Interviewer: Our subject is the patch that a nanobody covers on ferredoxin:thioredoxin reductase from Spirochaetaceae, where a helix and several loops meet. Both chains are numbered sequentially, so no antibody numbering scheme applies.

The target sequence is: MKQRTVEETQHFIDKAARHYGWVPVGDAQFRQRIAQGLTDNVNRYGYYLCPCRDGEGLRQEDRDIICPCTYAAPDIADYGQCFCGLFLSPEKSREGGDVSQIPERRPLER

The starting nanobody is: QVQLQESGGGLVQAGGSLRLSCAASGNVSKILAMGWYRQAPGKEREFVAAIIRPRLKDYADSVKGRFTISRDNAKNTVYLQMNSLKPEDTAVYYCASNDGDYWGQGTQVTVSS

Co-folded model of the target and the binder:
Amino acid sequence: MKQRTVEETQHFIDKAARHYGWVPVGDAQFRQRIAQGLTDNVNRYGYYLCPCRDGEGLRQEDRDIICPCTYAAPDIADYGQCFCGLFLSPEKSREGGDVSQIPERRPLER
Amino acid sequence: QVQLQESGGGLVQAGGSLRLSCAASGNVSKILAMGWYRQAPGKEREFVAAIIRPRLKDYADSVKGRFTISRDNAKNTVYLQMNSLKPEDTAVYYCASNDGDYWGQGTQVTVSS
Repeated sequence: MKQRTVEETQHFIDKAARHYGWVPVGDAQFRQRIAQGLTDNVNRYGYYLCPCRDGEGLRQEDRDIICPCTYAAPDIADYGQCFCGLFLSPEKSREGGDVSQIPERRPLER
Repeated sequence: QVQLQESGGGLVQAGGSLRLSCAASGNVSKILAMGWYRQAPGKEREFVAAIIRPRLKDYADSVKGRFTISRDNAKNTVYLQMNSLKPEDTAVYYCASNDGDYWGQGTQVTVSS
């Protein structure tokens, strides 16, 4: 199977943000670290597993945390950013785009 | 305001190990990423390791396999376990948050041959 590159992942990030009306985080170094984590995961597991969470490594079990995760939209609505800080609301981006820790929305038991 | 305080530096023989700590205080909710940088005399400050949340880790090529970054969220503390130390690891090690928004004062690591 062909290995994905971090450049392909950066294109995926841009496309996802455009589709949902979000803005990727502006800090290029931070964005690159997340993008590399996604790249490593897609090459290891076959899907863009969230690099900031523990997955099972099985697509069916990890469905809710495949990037963009199920929790991104409500987190962006509530906090202006998703859990990893990769995607921002347009408003948060215009305000400077500083990311922070937000609470985990994923249930502890699944 | 975020304050970062490093500890754990010192003198160690080549091949030895050392563990650095960085405690964060103040508005710690602003700290999504933490990391380590180092600066040797006469050289530019260089990236060593970063951790985003407790899971996503990144390392400079020169330290991969020898250094391990970890984070204790309950203590707002990040650690750098340094194994198989070499004289070229001699530097002042700085803790940083969010890739450089906040910096500690630095801790000296000296590796003797």

What does that surface offer?

Designer: The target's helix presents nonpolar F30 and I34 alongside Q29 and positively charged R33. Its loops supply D27, P51 to D54, F83, and V99 to I102. All structures and binding effects here are computed estimates that await experimental confirmation. Each trial is compared with the template, meaning the best design so far.

Interviewer: Summarise the predicted binding consequence of R55->H + L56->V in CDR2.

Designer: Essentially unaltered binding, so the template stays. Binder R55 forms a salt bridge with target D54 and touches C52; histidine hydrogen-bonds to D54 instead and leaves C52. Valine keeps leucine's contacts with target I34 and P51 and adds R33. Similar interactions plausibly stand in for the old ones.

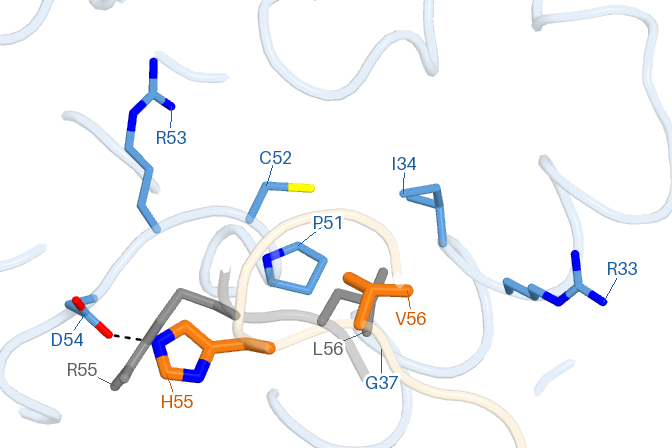
R55->H + L56->V near target R33, I34, P51, C52 and D54, with old side chains gray, new ones orange and target residues blue. Only one of the repeated predictions is pictured each time, with dashes for its possible hydrogen bonds; the text goes by what most predictions agree on, which may be fewer bonds.

Interviewer: Does D99->Y in CDR3 help or hurt?

Designer: It is predicted to hurt badly and is dropped. Binder D99 touches target Q29 and forms a salt bridge with R33, though it sits near the like charge of D27. The tyrosine variant cannot be placed reliably. Losing the charge pair and adding a bulky ring could both matter.

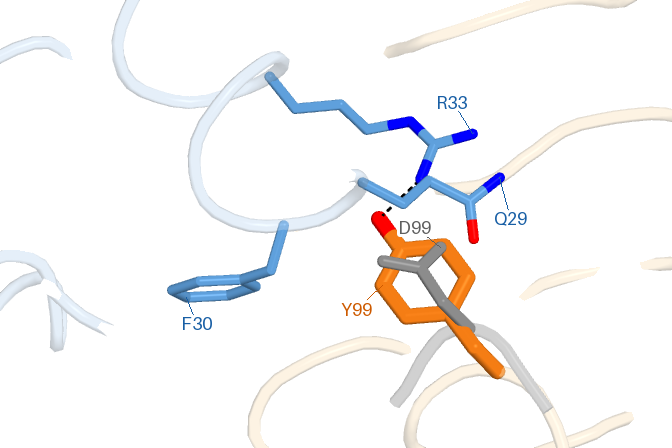
D99->Y with target Q29, F30 and R33.

Interviewer: Claim: the CDR1 variant I31->N and the template bind about equally. True or false?

Designer: False; the variant is predicted to bind far better and becomes the template. Both residues hydrogen-bond to target Q101 through their backbone, and framework N73 now bonds to Q101 too. Asparagine may suit an exposed position or settle the loop, but the contacts hardly explain so large a gain.

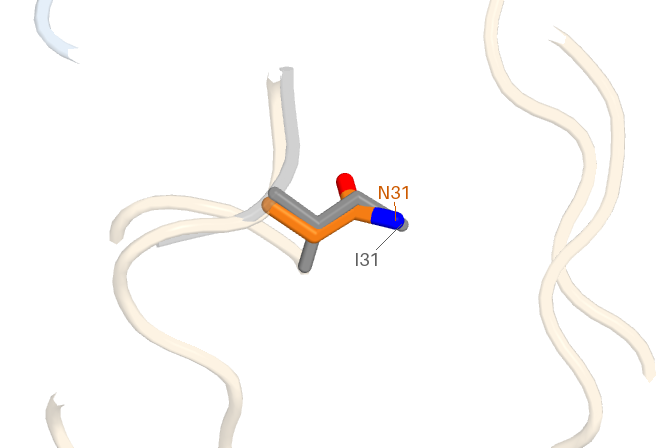
I31->N, with no target residue close enough to be drawn.

Interviewer: What is the expected consequence of R53->Y + D99->E?

Designer: Enhanced binding, and both edits join the template. In CDR2, binder R53 touches target C52 and F83 and hydrogen-bonds to the I102 backbone; tyrosine lies against F83 and Q101, while binder P54 picks up C52 and F83. The longer glutamate keeps the R33 salt bridge and rests against target D27, Q29, F30 and R33. Aromatic contact and extra reach both look useful, but neither edit can take the credit alone.

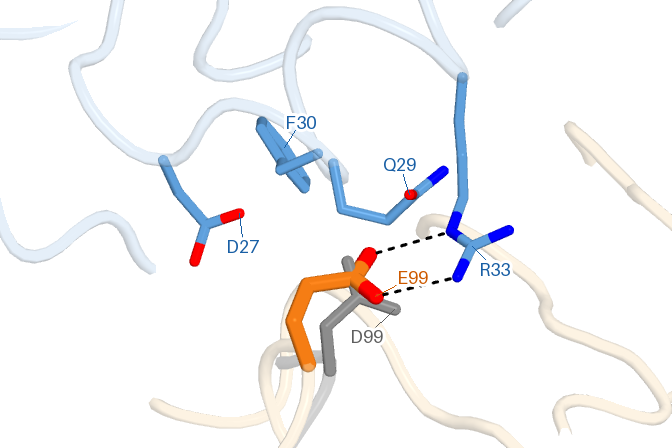
D99->E with target D27, Q29, F30 and R33.

Interviewer: Does D101->S in CDR3 help or hurt?

Designer: Neither, by prediction, so it is not kept. Binder position 101 makes no lasting target contact with either side chain. The backbone hydrogen bond to target Q101 simply passes from binder S29 to K30.

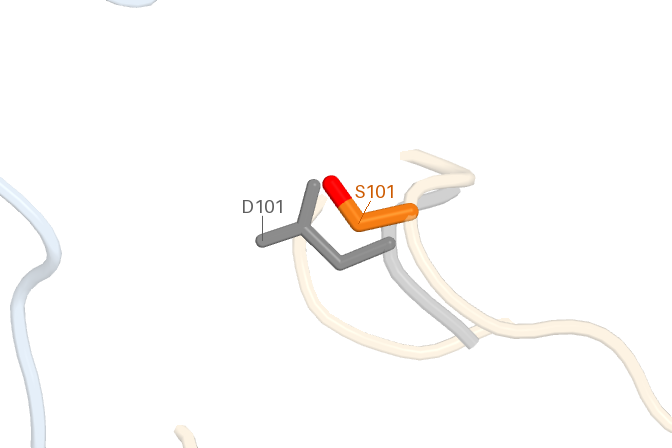
D101->S, with no target residue near enough to appear.

Interviewer: Claim: E99->Q leaves binding about the same. True or false?

Designer: False; the variant is predicted to bind worse, and glutamate stays. Glutamine retains only the contact with target D27, giving up Q29, F30 and the R33 salt bridge. Binder I52 also leaves R33, and Y53 leaves F83. Since the two side chains are nearly the same size, the negative charge appears to be what counts.

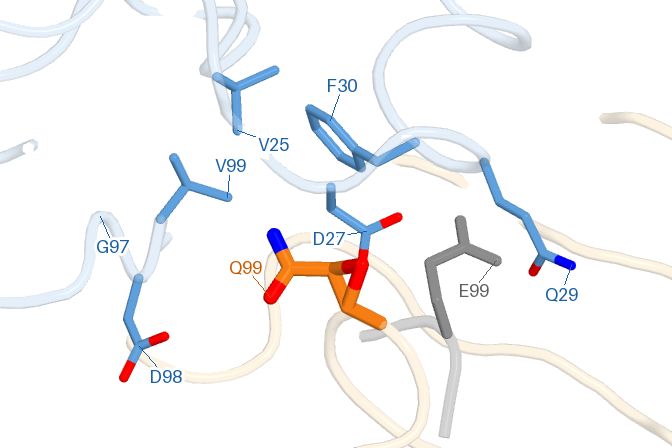
E99->Q with target D27, Q29 and F30.

Interviewer: Summarise the modelled effect of L32->R in CDR1.

Designer: Greatly reduced binding, so leucine remains. Binder L32 nestles among target F30, V99, S100 and Q101. Arginine instead forms a salt bridge with D27, and the nanobody shifts. Binder A33 loses F30, while F47 and A50 lose R33, although L56 gains it. The new charge pair seems a poor trade for the original nonpolar fit.

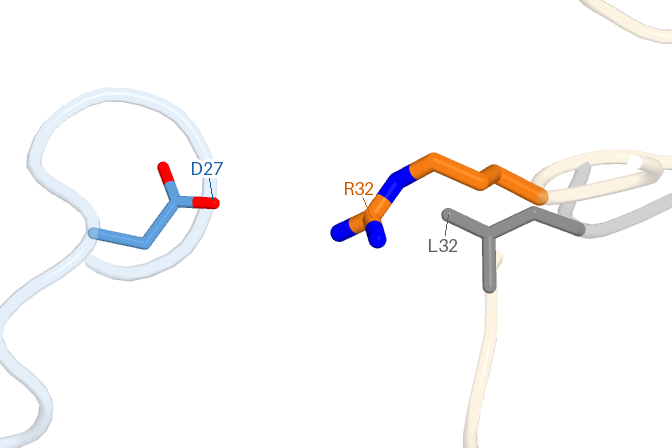
L32->R with target D27, the old binder laid onto the new pose.

Interviewer: Does L32->M help or hurt?

Designer: It hurts badly in the prediction and is set aside. No dependable binding position emerges to replace leucine's fit between target F30 and the V99 to Q101 stretch. Methionine is also nonpolar, but longer and unbranched, which suggests that shape matters here too.

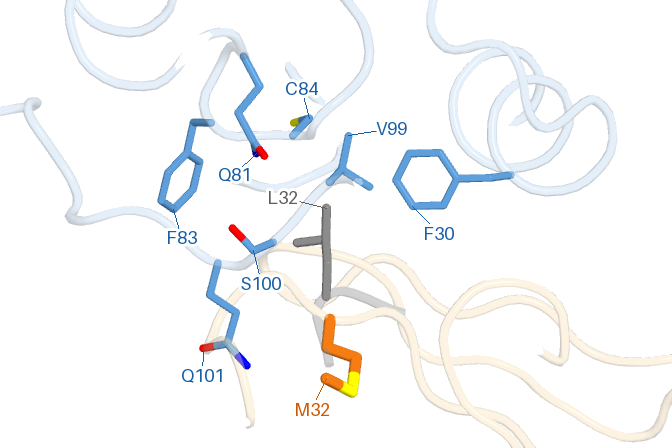
L32->M laid onto the earlier design's pose, with target F30, V99, S100 and Q101.

Interviewer: Claim: the Y53->D variant binds about as well as the template. True or false?

Designer: False; it is expected to bind far worse, so tyrosine stays. The ring lies against target F83 and Q101, whereas the aspartate variant has no trustworthy placement. A short, charged side chain is probably a poor partner for phenylalanine.

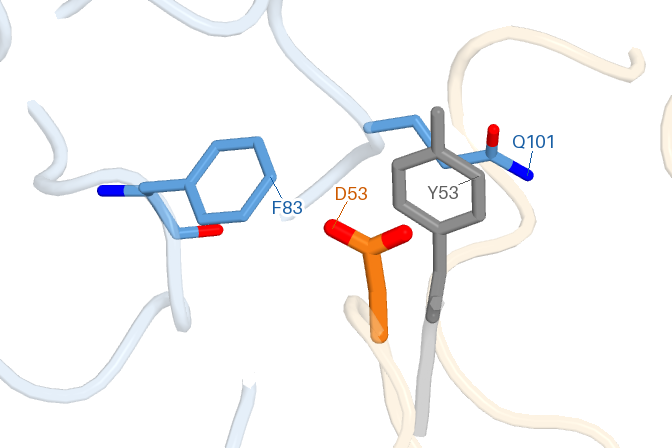
Y53->D laid onto the earlier design's pose, with target F83 and Q101.

Interviewer: What is the predicted consequence of Y53->L + E99->L?

Designer: Much weaker binding, and neither edit is kept. Binder L53 loses target F83 and only grazes C52 and Q101. Binder L99 keeps just F30, without the R33 salt bridge. Binder P54 and L56 also lose contacts, although N98 gains a hydrogen bond to the target V99 backbone. Leucine offers neither a ring nor a charge, and either absence could be costly.

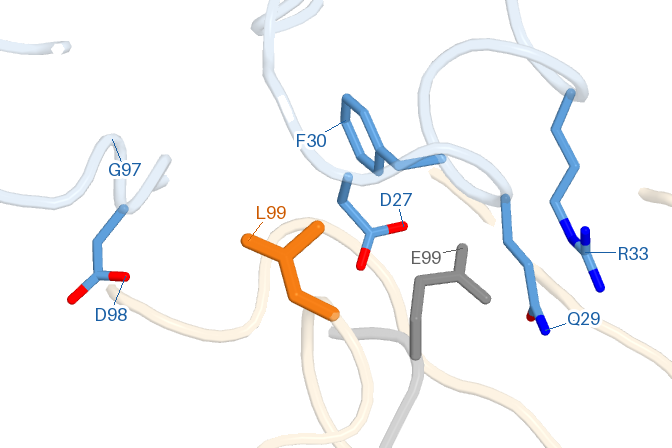
E99->L with target D27, Q29, F30 and R33.

Interviewer: Does S29->R + A50->W help or hurt?

Designer: The prediction is that it hurts greatly, so the template stands. In CDR1, S29 shares a backbone hydrogen bond with target Q101; in CDR2, little A50 sits against target R33. The variant cannot be positioned with confidence. Tryptophan might crowd R33, or arginine disturb CDR1, but the effects cannot be separated.

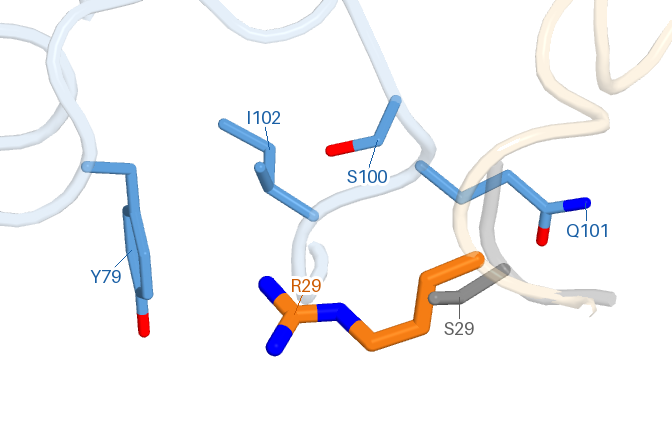
S29->R with target S100, Q101 and I102.

Interviewer: Claim: S29->P + P54->L binds about as well as the template. True or false?

Designer: False; modelled binding is worse, and the pair is dropped. Binder P29 loses the backbone bond to target Q101, which K30 takes over. Binder L54 gives up proline's contacts with target C52 and F83, while Y53 gains C52 and a hydrogen bond to the F83 backbone. Proline at 29 may strain CDR1, but these exchanges do not clearly explain the decline.

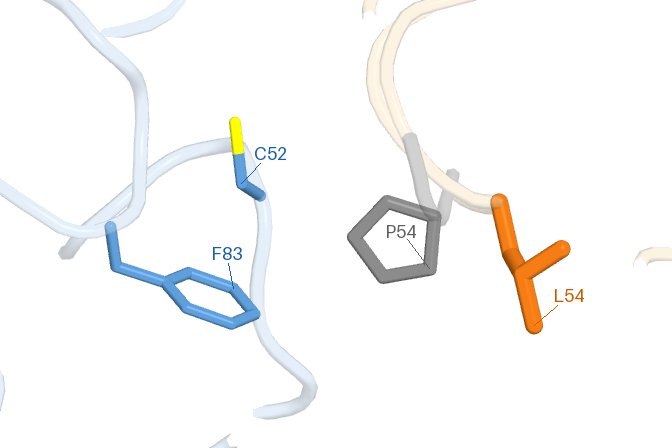
P54->L with target C52 and F83.

Interviewer: Summarise the expected consequence of P54->E.

Designer: Enhanced binding, and it becomes the template. Glutamate makes no steady contact in place of proline's with target C52 and F83. Its neighbour Y53, however, now touches C52 and hydrogen-bonds to the backbones of target F83 and I102. Binder I52 loses R33, L56 loses C52, and E99 loses D27. Removing proline may let tyrosine settle in, though the variant carrying L54 shows part of that rearrangement and still fares worse, so this is an incomplete explanation.

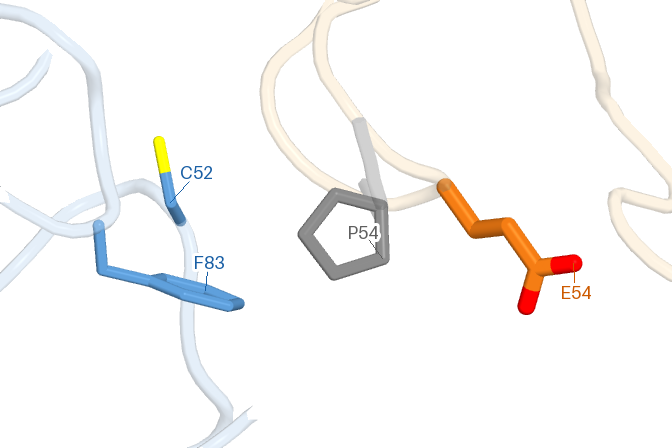
P54->E with target C52 and F83.

Interviewer: Does Y53->W help or hurt?

Designer: It is computed to hurt badly, so tyrosine remains. Binder Y53 fits against target C52, F83 and Q101 while making its hydrogen bonds, and the tryptophan variant finds no convincing placement. Aromatic character alone seems insufficient, perhaps because tryptophan is larger and lacks the hydroxyl.

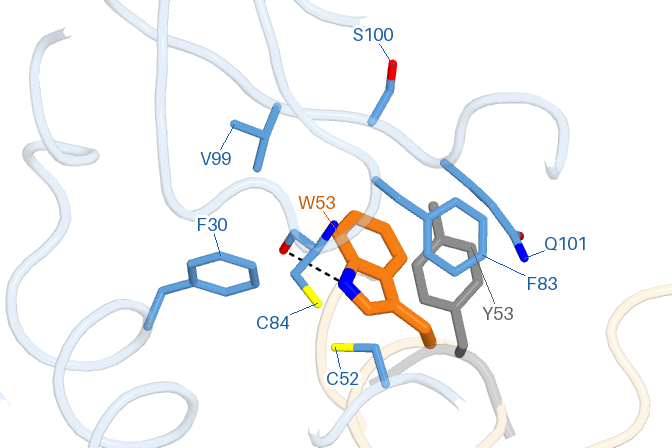
Y53->W with target C52, F83, C84 and Q101.

Interviewer: Claim: L32->V makes little difference to binding. True or false?

Designer: False; predicted binding is worse, and leucine stays. Valine touches the same target residues, F30, V99, S100 and Q101, so the contacts alone do not show why. Being shorter, it probably fills the space less snugly.

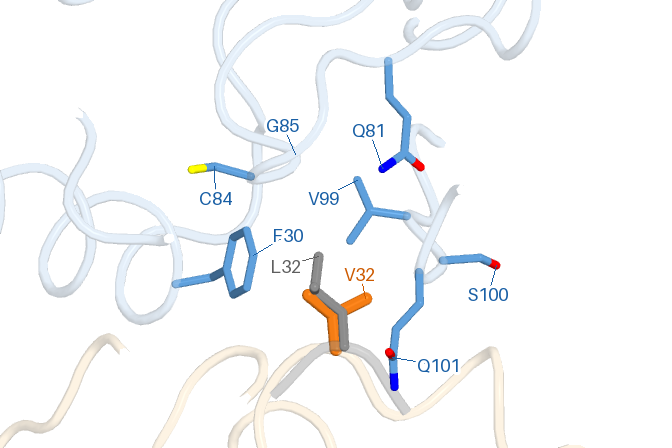
L32->V with target F30, V99, S100 and Q101.

Interviewer: What is the modelled consequence of Y53->A + E99->L?

Designer: Greatly reduced binding, leaving the template unchanged. Alanine keeps only target C52, without tyrosine's other contacts or hydrogen bonds. Leucine touches target Q29 and F30 but loses R33. Binder N31 also loses its bond to Q101 and I52 leaves I34, while L56 regains C52. Both edits plausibly contribute, in unknown proportions.

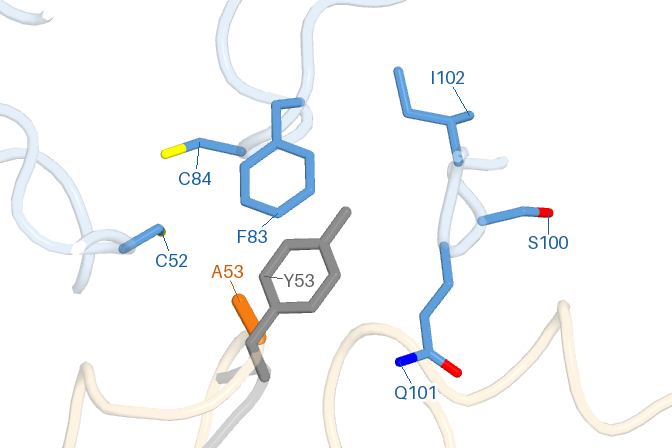
Y53->A with target C52, F83, Q101 and I102.

Interviewer: Does Y53->Q + L56->R help or hurt?

Designer: It is expected to hurt severely and is not kept. The variant has no reliable docked position. Glutamine removes the ring beside target F83, and arginine puts a charge where leucine meets nonpolar target I34 and P51. Either could be responsible.

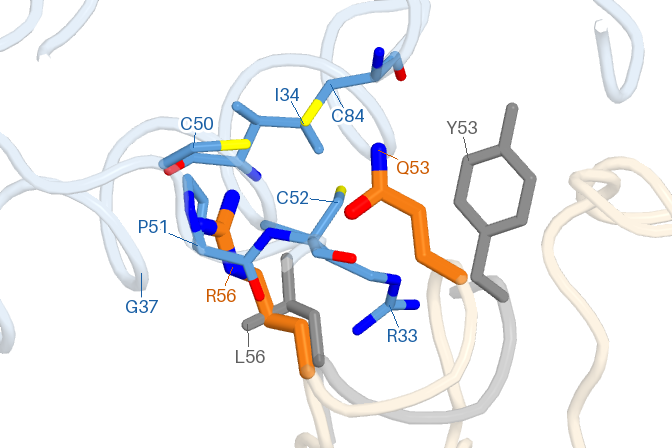
Y53->Q + L56->R laid onto the earlier design's pose, with target R33, I34, P51 and C52.

Interviewer: Which design comes out best overall?

Designer: The one carrying I31->N + R53->Y + P54->E + D99->E. It is predicted to bind far better than the start, with a confidently modelled interface.

Its sequence is: QVQLQESGGGLVQAGGSLRLSCAASGNVSKNLAMGWYRQAPGKEREFVAAIIYERLKDYADSVKGRFTISRDNAKNTVYLQMNSLKPEDTAVYYCASNEGDYWGQGTQVTVSS

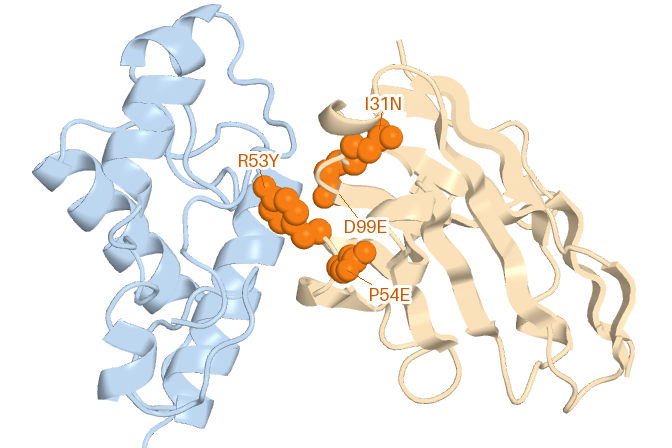
The whole final complex, with the target pale blue, the binder pale orange and side chains that differ from the start as orange spheres.

Interviewer: What does this target want from a binder?

Designer: The predictions favor leucine at binder position 32, fitted against target F30 and V99 to Q101, and tyrosine at 53, combining contact with F83 and hydrogen bonds to the target backbone. They favor an acid at 99, which joins binder D58 in pairing with target R33. Asparagine at 31 and glutamate at 54 are preferred too, apparently for indirect reasons.

Around these, binder A33, F47, A50, I52 and L56 cover the target helix, R55 pairs with target D54, and S29, N31 and N73 hydrogen-bond to target Q101. Binder position 101 tolerates serine, and 55 and 56 accept histidine and valine together. The predictions argue against removing the charge at 99, changing leucine's length or polarity at 32, or replacing tyrosine at 53 with a short acid or a larger ring.